# Mutating a nanobody against an HTH cro/C1-type protein

The target is an HTH cro/C1-type domain-containing protein from Enterobacterales.

Target sequence: MKRSHDTVIINHRLINRQGNTVIGKRLRLARVNVGLTQAELGRQAGIDEESAGARVSQYEKETHAPDFKLVCRFAAVLDVPEAYFYAVDDDLATLILQYHRYKKNNPNSTLLITPQ

Starting nanobody, numbered sequentially rather than by an antibody scheme: DVQLVESGGGLVQPGGSLRLSCAASGFTLSEYAMGWFRQAPGKEREFIGGITPLFGDTYYAVSVKGRFTISRDNSKNTLYLQMNSLRPEDTAVYYCAAGDDGYGTSADKYDYWGQGTLVTVSS

Folding the sequences together gives this model.
């Protein structure tokens, strides 16, 4: 494993060393999807009412990052898996959401993925 | 720049059907809460229905539930309103709108608006 620049190749995989996150866009989309304002989301996630809207706005703009415990409270309020907020790949994020809705509707089933 | 353009309005007889389109440009339609509104002469703008961004769940005003259907085609960045069993009281200018906040039925929850398309239901 080489340590020097923005892109490192490991086992034919690319690693993005910019470290960009997607929490902001994921949070906004999940919030809008359930019809909550930034203030309503913050309040339901346990943020003090005075600052709830401002802090959620900052998290969505990614000027500040929520800690993992707060992310889990957001996930509970928004009814999405907490992993959704950390899936940088849009296809993986979609799969995480589809699995979530599937298990809610089929709580006793086992999902099997077969190669095509 | 952000733009919404409605089309498909026209004159239709009672009991007829019509499909309205709302083409979005300057933004990705599936990233916003989308809604349809209408305004009859001398009346306030009325919420008809909307579609949520993440899962595409639709919801409707009682006055149109069962007669109107909202859908979208993300590949064409276009929102649709299928109107069936039209009545004279459905005569109005129809607007599509996009919002960033809330699951709202009020016009103030929507930030971007089209110019509207006229639907007239008359024999």
């Amino acid at each position: 494993m080489k340590r020097s620049h923005d892109t490192v190749i490991i086992n034919h995989r690319l690693i993005n060393r910019q470290g960009n996150t997607v929490i902001g866009k994921r949070l906004r989309l999940a919030r809008v999807n359930v019809g909550l304002t930034q203030a309503e989301l913050g309040r339901q996630a346990g943020i003090d009412e005075e600052s709830a809207g401002a802090r959620v706005s900052q998290y969505e703009k990614e000027t500040h990052a929520p800690d993992f415990k707060l992310v889990c409270r957001f996930a509970a309020v928004l009814d999405v898996p907490e992993a959704y907020f950390y899936a940088v790949d849009d296809d993986l994020a979609t799969l995480i959401l589809q699995y979530h809705r599937y298990k809610k509707n089929n709580p006793n089933s086992t999902l099997l993925i077969t190669p095509q | 720049d952000v733009q919404l353009v409605e089309s498909g309005g026209g004159l239709v007889q009672p009991g007829g059907s019509l499909r309205l389109s709302c083409a979005a440009s300057g933004f990705t339609l599936s990233e916003y809460a989308m809604g349809w509104f209408r305004q009859a002469p001398g009346k306030e703008r009325e919420f008809i229905g909307g579609i949520t961004p993440l899962f595409g769940d639709t919801y409707y005003a009682v006055s149109v539930k069962g007669r109107f259907t909202i859908s979208r085609d993300n590949s064409k960045n276009t929102l649709y309103l299928q109107m069936n069993s039209l009545r004279p009281e459905d005569t109005a200018v129809y607007y599509c709108a996009a919002g960033d906040d809330g699951y709202g039925t009020s016009a103030d929850k929507y930030d971007y608006w089209g110019q509207g398309t006229l639907v007239t239901v008359s024999s």

All structures and binding effects described here are computed, and none has been measured.

## Trial 1: Ala33Leu

Binder Ala33, in CDR1, only grazes target Val32. Is a gain, a loss or no change predicted from Ala33Leu?

A loss. The variant finds no reliable binding position, perhaps because leucine needs more room than this spot offers. The starting design remains the parent sequence, the best so far and the basis for the next trial.

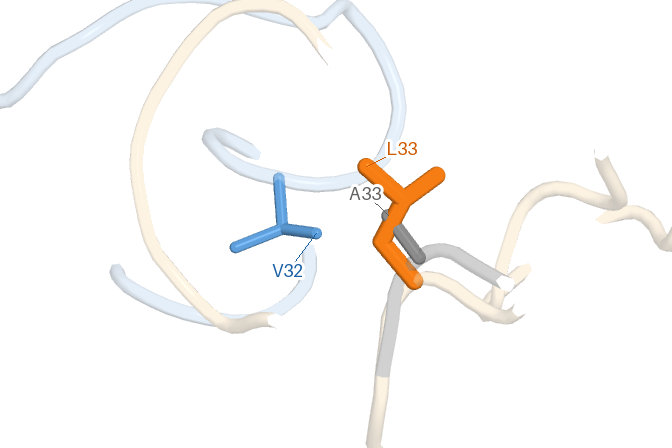
Ala33Leu beside target Val32, with the old side chain gray, the new one orange and the target residue blue. Each close-up shows one of several predicted models, with close polar atoms joined by dashes; some don't hold up in repeat predictions, and the text doesn't count them.

## Trial 2: Asp100Val

Binder Asp100, in CDR3, forms a salt bridge with target Arg28. If the Asp100Val variant were built, would it be expected to bind better than the parent sequence?

Probably not; they would be about even. Val100 hydrogen-bonds to target Arg28 through its backbone, which suggests that the salt bridge is dispensable. The parent sequence keeps Asp100.

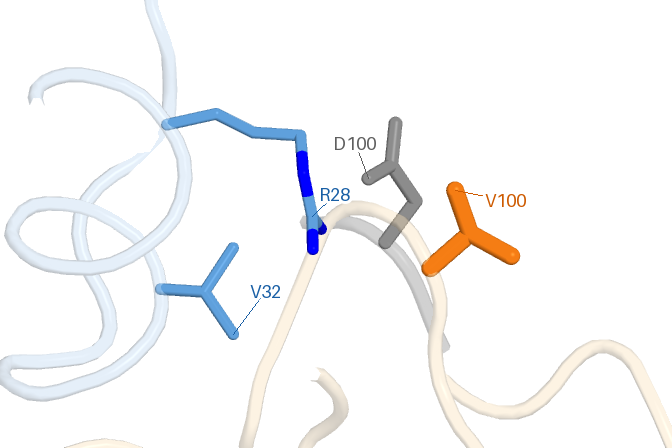
Asp100Val with target Arg28 and Val32.

## Trial 3: Leu54Arg and Asp100Tyr

Binder Leu54, in CDR2, rests against target Ala30, Asn33 and Leu97, and its backbone hydrogen-bonds to that asparagine. Binder Asp100 pairs with target Arg28. With Leu54Arg and Asp100Tyr, is predicted binding stronger or weaker?

Much weaker, and both mutations are dropped. No convincing complex forms. Burying a charge in the largely nonpolar site around position 54 is a plausible cause, but the bulky tyrosine may contribute.

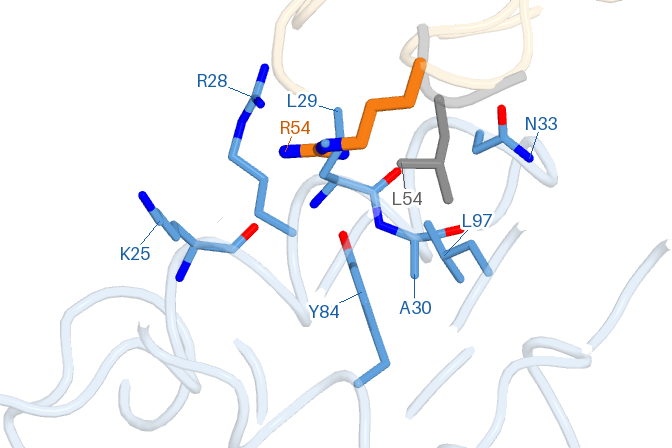
Leu54Arg, overlaid on the parent's pose, among target Leu29, Ala30, Asn33, Tyr84 and Leu97.

## Trial 4: Leu54Ile

Leu54Ile puts an isomer in place of the binder leucine that meets target Ala30, Asn33 and Leu97. Does it improve complementarity at the interface?

No, predicted binding worsens, so Leu54 stays. The binder's placement becomes uncertain. Isoleucine is similarly hydrophobic but branches closer to the backbone, so shape appears to matter here.

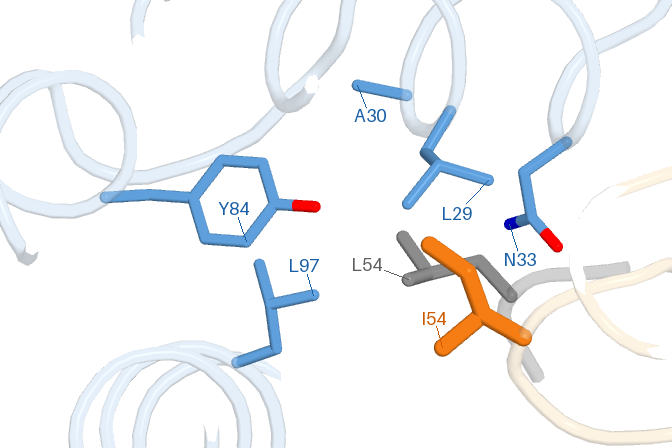
Leu54Ile with target Leu29, Ala30, Asn33, Tyr84 and Leu97.

## Trial 5: Phe55Asn and Gly102Leu

Binder Phe55, in CDR2, lies against target Asn33, Leu97 and Arg101, with a backbone hydrogen bond to Asn33. Binder Gly102, in CDR3, brushes target Gly35 and Leu36. Would you expect Phe55Asn with Gly102Leu to help the binder engage?

No, the pair should hinder it severely and is discarded. The variant has no dependable pose. Asparagine may give up nonpolar packing and leucine may crowd the target loop, but these effects cannot be separated.

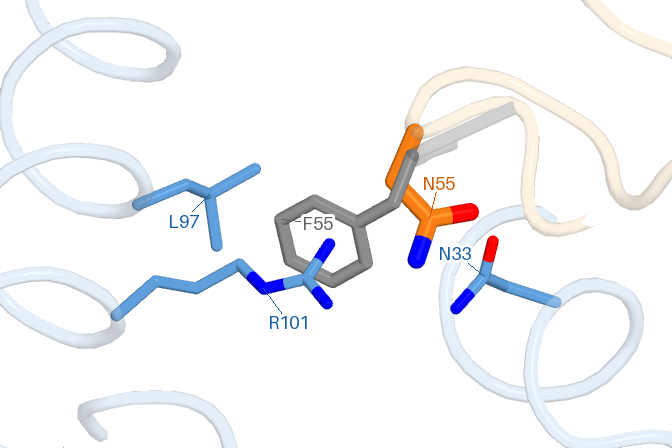
Phe55Asn, overlaid on the parent's pose, with target Asn33, Leu97 and Arg101.

## Trial 6: Thr52Arg and Asp101Asn

Binder Thr52, in CDR2, touches and hydrogen-bonds to target Asn33. Binder Asp101, in CDR3, forms a salt bridge with target Arg31 and contacts target Thr37. Is the variant with Thr52Arg and Asp101Asn predicted to bind less well than the parent sequence?

No, it should bind better, and it becomes the parent sequence. Arg52 hydrogen-bonds to the backbone of target Asn33, and Asn101 to target Arg31. Binder Tyr103 gains contact with target Asn33, while binder Phe55 loses its backbone bond to it. Arginine's reach may help, but neither mutation can be credited alone.

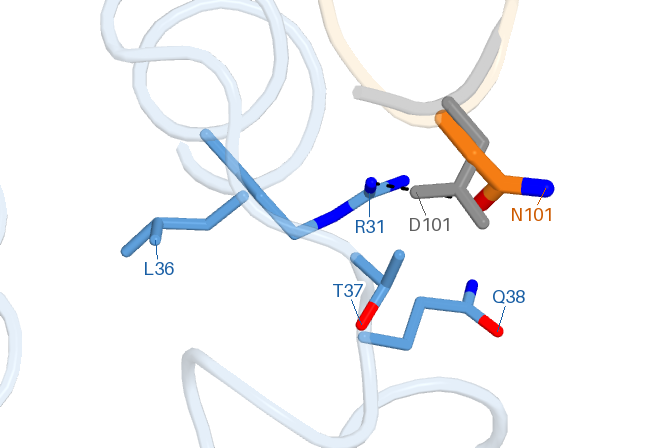
Asp101Asn with target Arg31, Leu36, Thr37 and Gln38.

## Trial 7: Arg52Thr and Asn101Ser

Binder Arg52 bonds to the backbone of target Asn33, and binder Asn101 to target Arg31. Do Arg52Thr and Asn101Ser bring a gain, a loss or no change?

A predicted loss, so the parent sequence stands. Thr52 hydrogen-bonds to target Asn33, Ser101 makes a backbone-to-backbone bond with target Thr37, and binder Leu54 gains contact with target Ala30. These apparently fail to replace the bonds given up, though either mutation could be responsible.

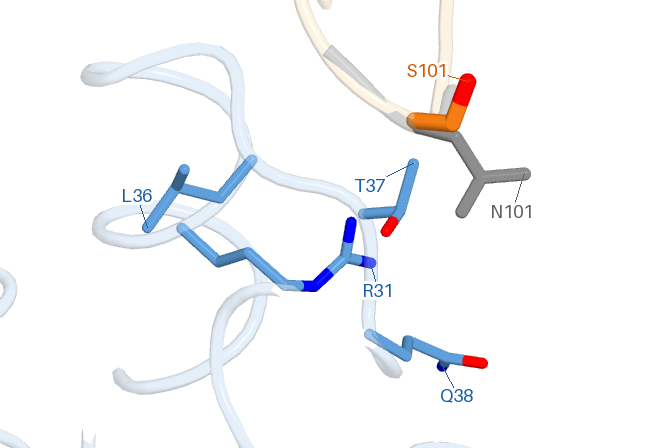
Asn101Ser with target Arg31, Leu36, Thr37 and Gln38.

## Trial 8: Arg52Leu and Phe55Ile

Binder Arg52 reaches the backbone of target Asn33, while binder Phe55 now sits against target Leu97, Gln98 and Arg101. Would a variant built with Arg52Leu and Phe55Ile beat the parent sequence?

Probably not; it is predicted to fall far short and is set aside. No trustworthy pose emerges. Leucine's side chain cannot donate arginine's hydrogen bond, and isoleucine may lack phenylalanine's reach; either or both could matter.

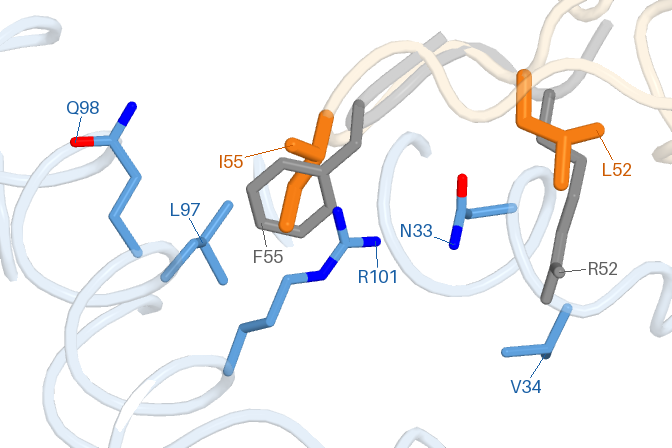
Arg52Leu and Phe55Ile with target Asn33, Val34, Leu97, Gln98 and Arg101.

## Trial 9: Leu54Gln

Binder Leu54 now nestles against target Leu29, Asn33 and Leu97, keeping its backbone bond to Asn33. Which word suits the modelled binding of Leu54Gln, stronger or weaker?

Weaker, so leucine is retained. Gln54 keeps the backbone bond, still touches target Asn33 and Leu97, and adds a hydrogen bond to Asn33, but it loses target Leu29. The extra bond probably does not repay the lost nonpolar contact and the cost of stripping water from an amide.

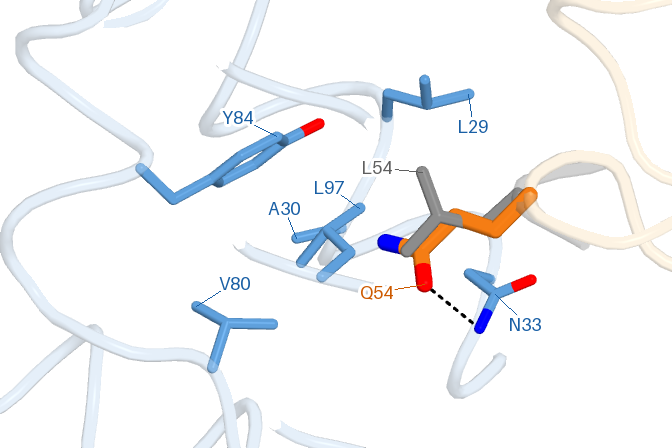
Leu54Gln among target Leu29, Ala30, Asn33, Val80, Tyr84 and Leu97.

## Trial 10: Arg52Tyr and Asp100Asn

Binder Arg52 hydrogen-bonds to the target backbone at Asn33, and binder Asp100 pairs with target Arg28. Do Arg52Tyr and Asp100Asn make the surfaces more complementary?

No, computed binding worsens sharply, and neither is kept. The binder cannot be placed with confidence. Since valine is tolerated at position 100 in the starting design, suspicion falls on the rigid ring at 52, although this trial does not isolate it.

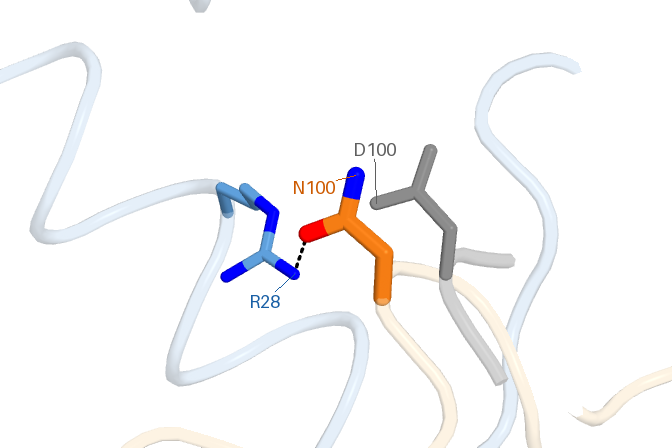
Asp100Asn beside target Arg28.

## Trial 11: Phe55Met

The ring of binder Phe55 leans on target Leu97, Gln98 and Arg101. Would you expect Phe55Met to help the binder engage the target?

Yes, it should help, and Met55 joins the parent sequence. It touches the same target residues, while binder Arg52 gains packing against target Asn33 and binder Leu54 against target Tyr84. A flexible, unbranched nonpolar chain may let CDR2 settle more closely.

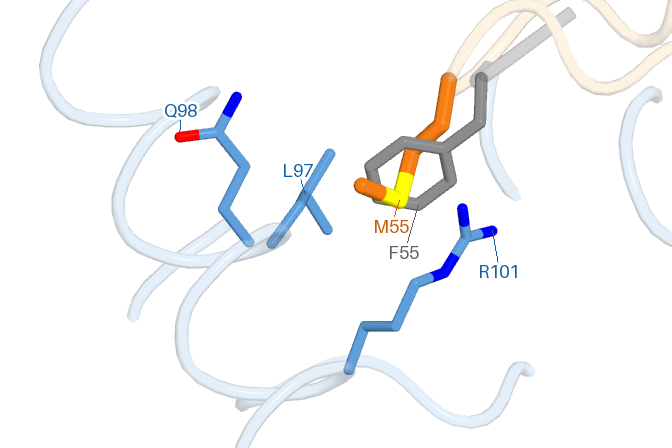
Phe55Met with target Leu97, Gln98 and Arg101.

## Trial 12: Pro53Gln

Binder Pro53, in CDR2, fits against Leu29, Val32 and Asn33 on a target helix. Is the Pro53Gln variant expected to bind less well than the parent sequence?

Yes, far less well, so Pro53 stays. No well-defined complex is found. Proline likely supplies both a compact nonpolar surface and a backbone restraint that shapes the loop, and glutamine offers neither.

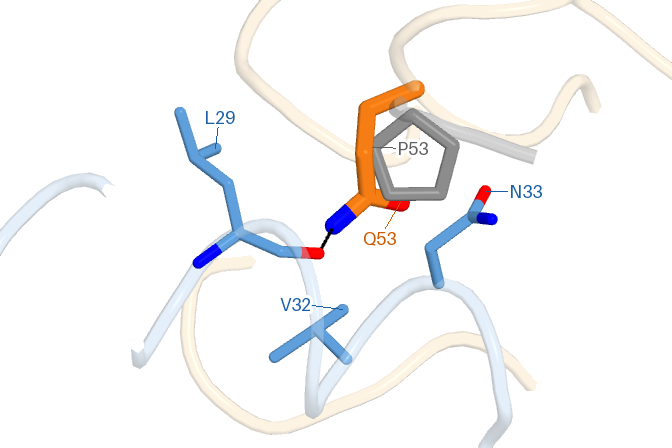
Pro53Gln with target Leu29, Val32 and Asn33.

## Trial 13: Gly102Met

Binder Gly102 makes only glancing contact with target Gly35. Is the prediction for Gly102Met a gain, a loss or no change?

A large loss, and glycine is retained. Met102 finds no lasting target contact, and binder Arg52 loses its bond to the backbone of target Asn33. Glycine may permit a CDR3 shape that larger residues disturb, which would also fit the result with Gly102Leu in trial 5.

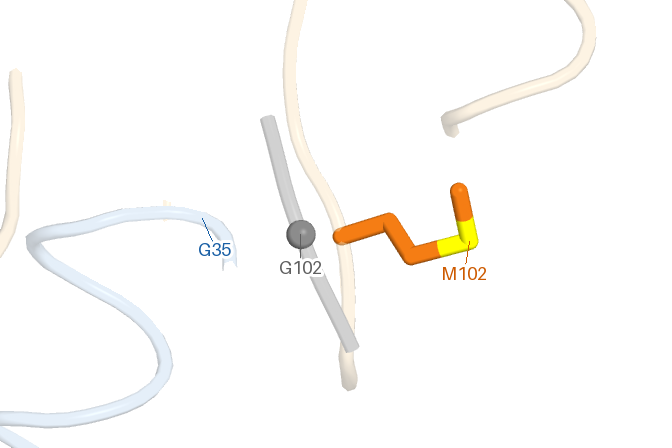
Gly102Met beside target Gly35.

## Trial 14: Tyr103Ser

Binder Tyr103, in CDR3, covers target Val34 and Gly35, where a helix gives way to a loop. If built, would the Tyr103Ser variant be expected to bind better than the parent sequence?

Most likely, yes, and it becomes the parent sequence. Ser103 makes a backbone-to-backbone hydrogen bond with target Val32, and its side chain bonds to the backbone of target Val32 and Asn33. Binder Lys109 also gains a bond to the backbone of target Gly35. The smaller residue probably lets CDR3 approach the exposed carbonyl groups at the helix end.

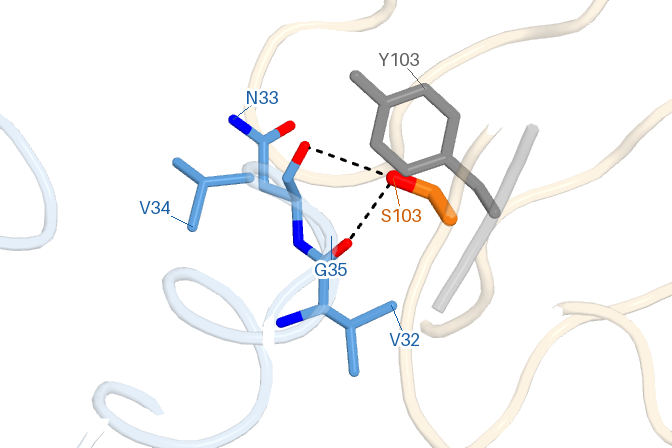
Tyr103Ser with target Val32, Asn33, Val34 and Gly35.

## Trial 15: Tyr32Arg

Binder Tyr32, in CDR1, lightly touches target Arg28. Does Tyr32Arg make predicted binding stronger or weaker?

Weaker, so the mutation is dropped. The new arginine puts a positive charge near target Arg28. Binder Ser103 loses its backbone-to-backbone bond with target Val32 and its bond to target Asn33, and binder Lys109 lets go of target Gly35. Repulsion may shift the binder enough to loosen CDR3.

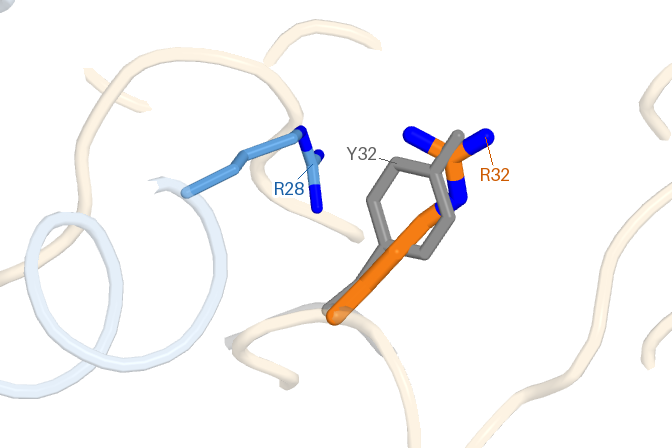
Tyr32Arg beside target Arg28.

## Trial 16: Tyr32Trp

Tyr32Trp puts a larger aromatic ring where the binder's tyrosine skims target Arg28. Does it improve complementarity?

No, modelled binding worsens, and Tyr32 stays. Tryptophan makes similarly marginal contact with target Arg28, so the contacts do not explain the loss.

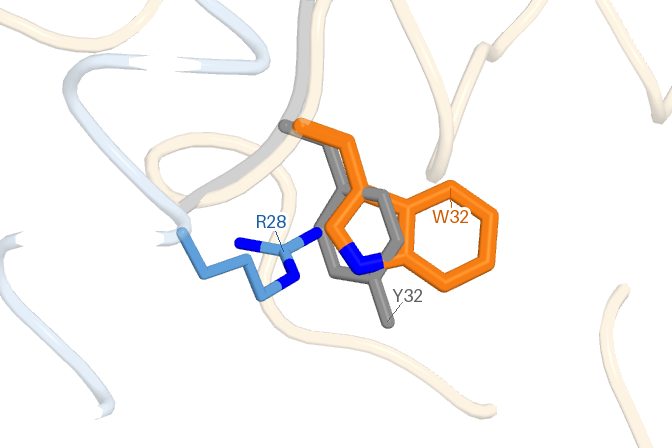
Tyr32Trp beside target Arg28.

## Trial 17: Gly99Tyr

Binder Gly99, in CDR3, just reaches target Val32. Would you expect Gly99Tyr to help engagement?

No, it should hinder engagement, and Gly99 is kept. Tyr99 only brushes target Val32 and Gly35, while binder Ser103 loses its hydrogen bonds to target Val32 and Asn33. The added bulk probably displaces CDR3 from the helix end.

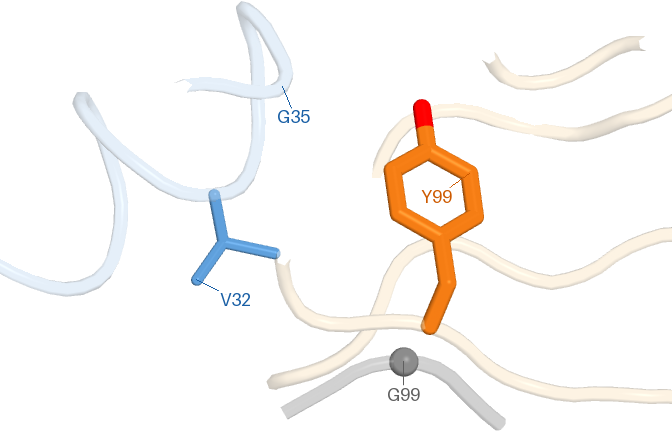
Gly99Tyr with target Val32 and Gly35.

## The final design and what this target wants

The best design carries Thr52Arg, Phe55Met, Asp101Asn and Tyr103Ser, accumulated in trials 6, 11 and 14. It is predicted to bind far better than the starting nanobody, and its interface is modelled with confidence.

Final sequence: DVQLVESGGGLVQPGGSLRLSCAASGFTLSEYAMGWFRQAPGKEREFIGGIRPLMGDTYYAVSVKGRFTISRDNSKNTLYLQMNSLRPEDTAVYYCAAGDNGSGTSADKYDYWGQGTLVTVSS

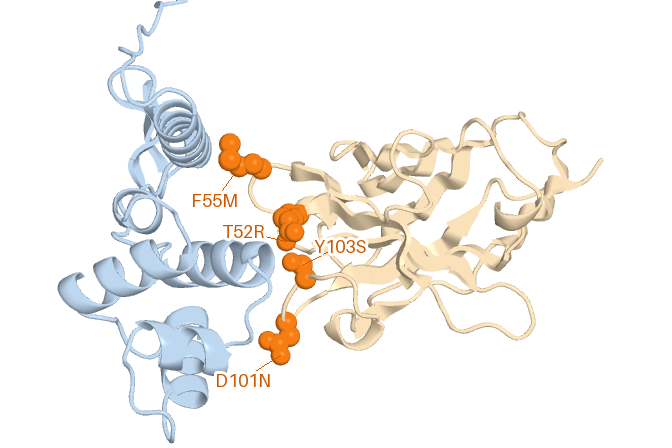
The final complex, with the target pale blue, the binder pale orange and the side chains that differ from the start as orange spheres.

The predictions favor a closely fitted nonpolar CDR2. Binder Pro53 and Leu54 meet target Leu29 and Asn33, Leu54 extends to target Tyr84 and Leu97, and the binder's flexible Met55 lies along target Leu97, Gln98 and Arg101.

Beside this patch, they favor hydrogen bonds to the target backbone around the helix end, from Val32 to Gly35. The binder supplies these with a small polar serine at 103 and the long donors Arg52 and Lys109. Binder Asn101 bonds to target Arg31, though its benefit is seen only together with Arg52. Binder Asp57 and Asp100 pair with target Arg101 and Arg28, respectively; the first is untested, and the second appears replaceable by valine.

The predictions argue against glutamine at binder positions 53 or 54, branching near the backbone at 54, and bulky replacements for Gly99 or Gly102. At binder position 32, next to target Arg28, they favor tyrosine over either a positive arginine or a larger tryptophan.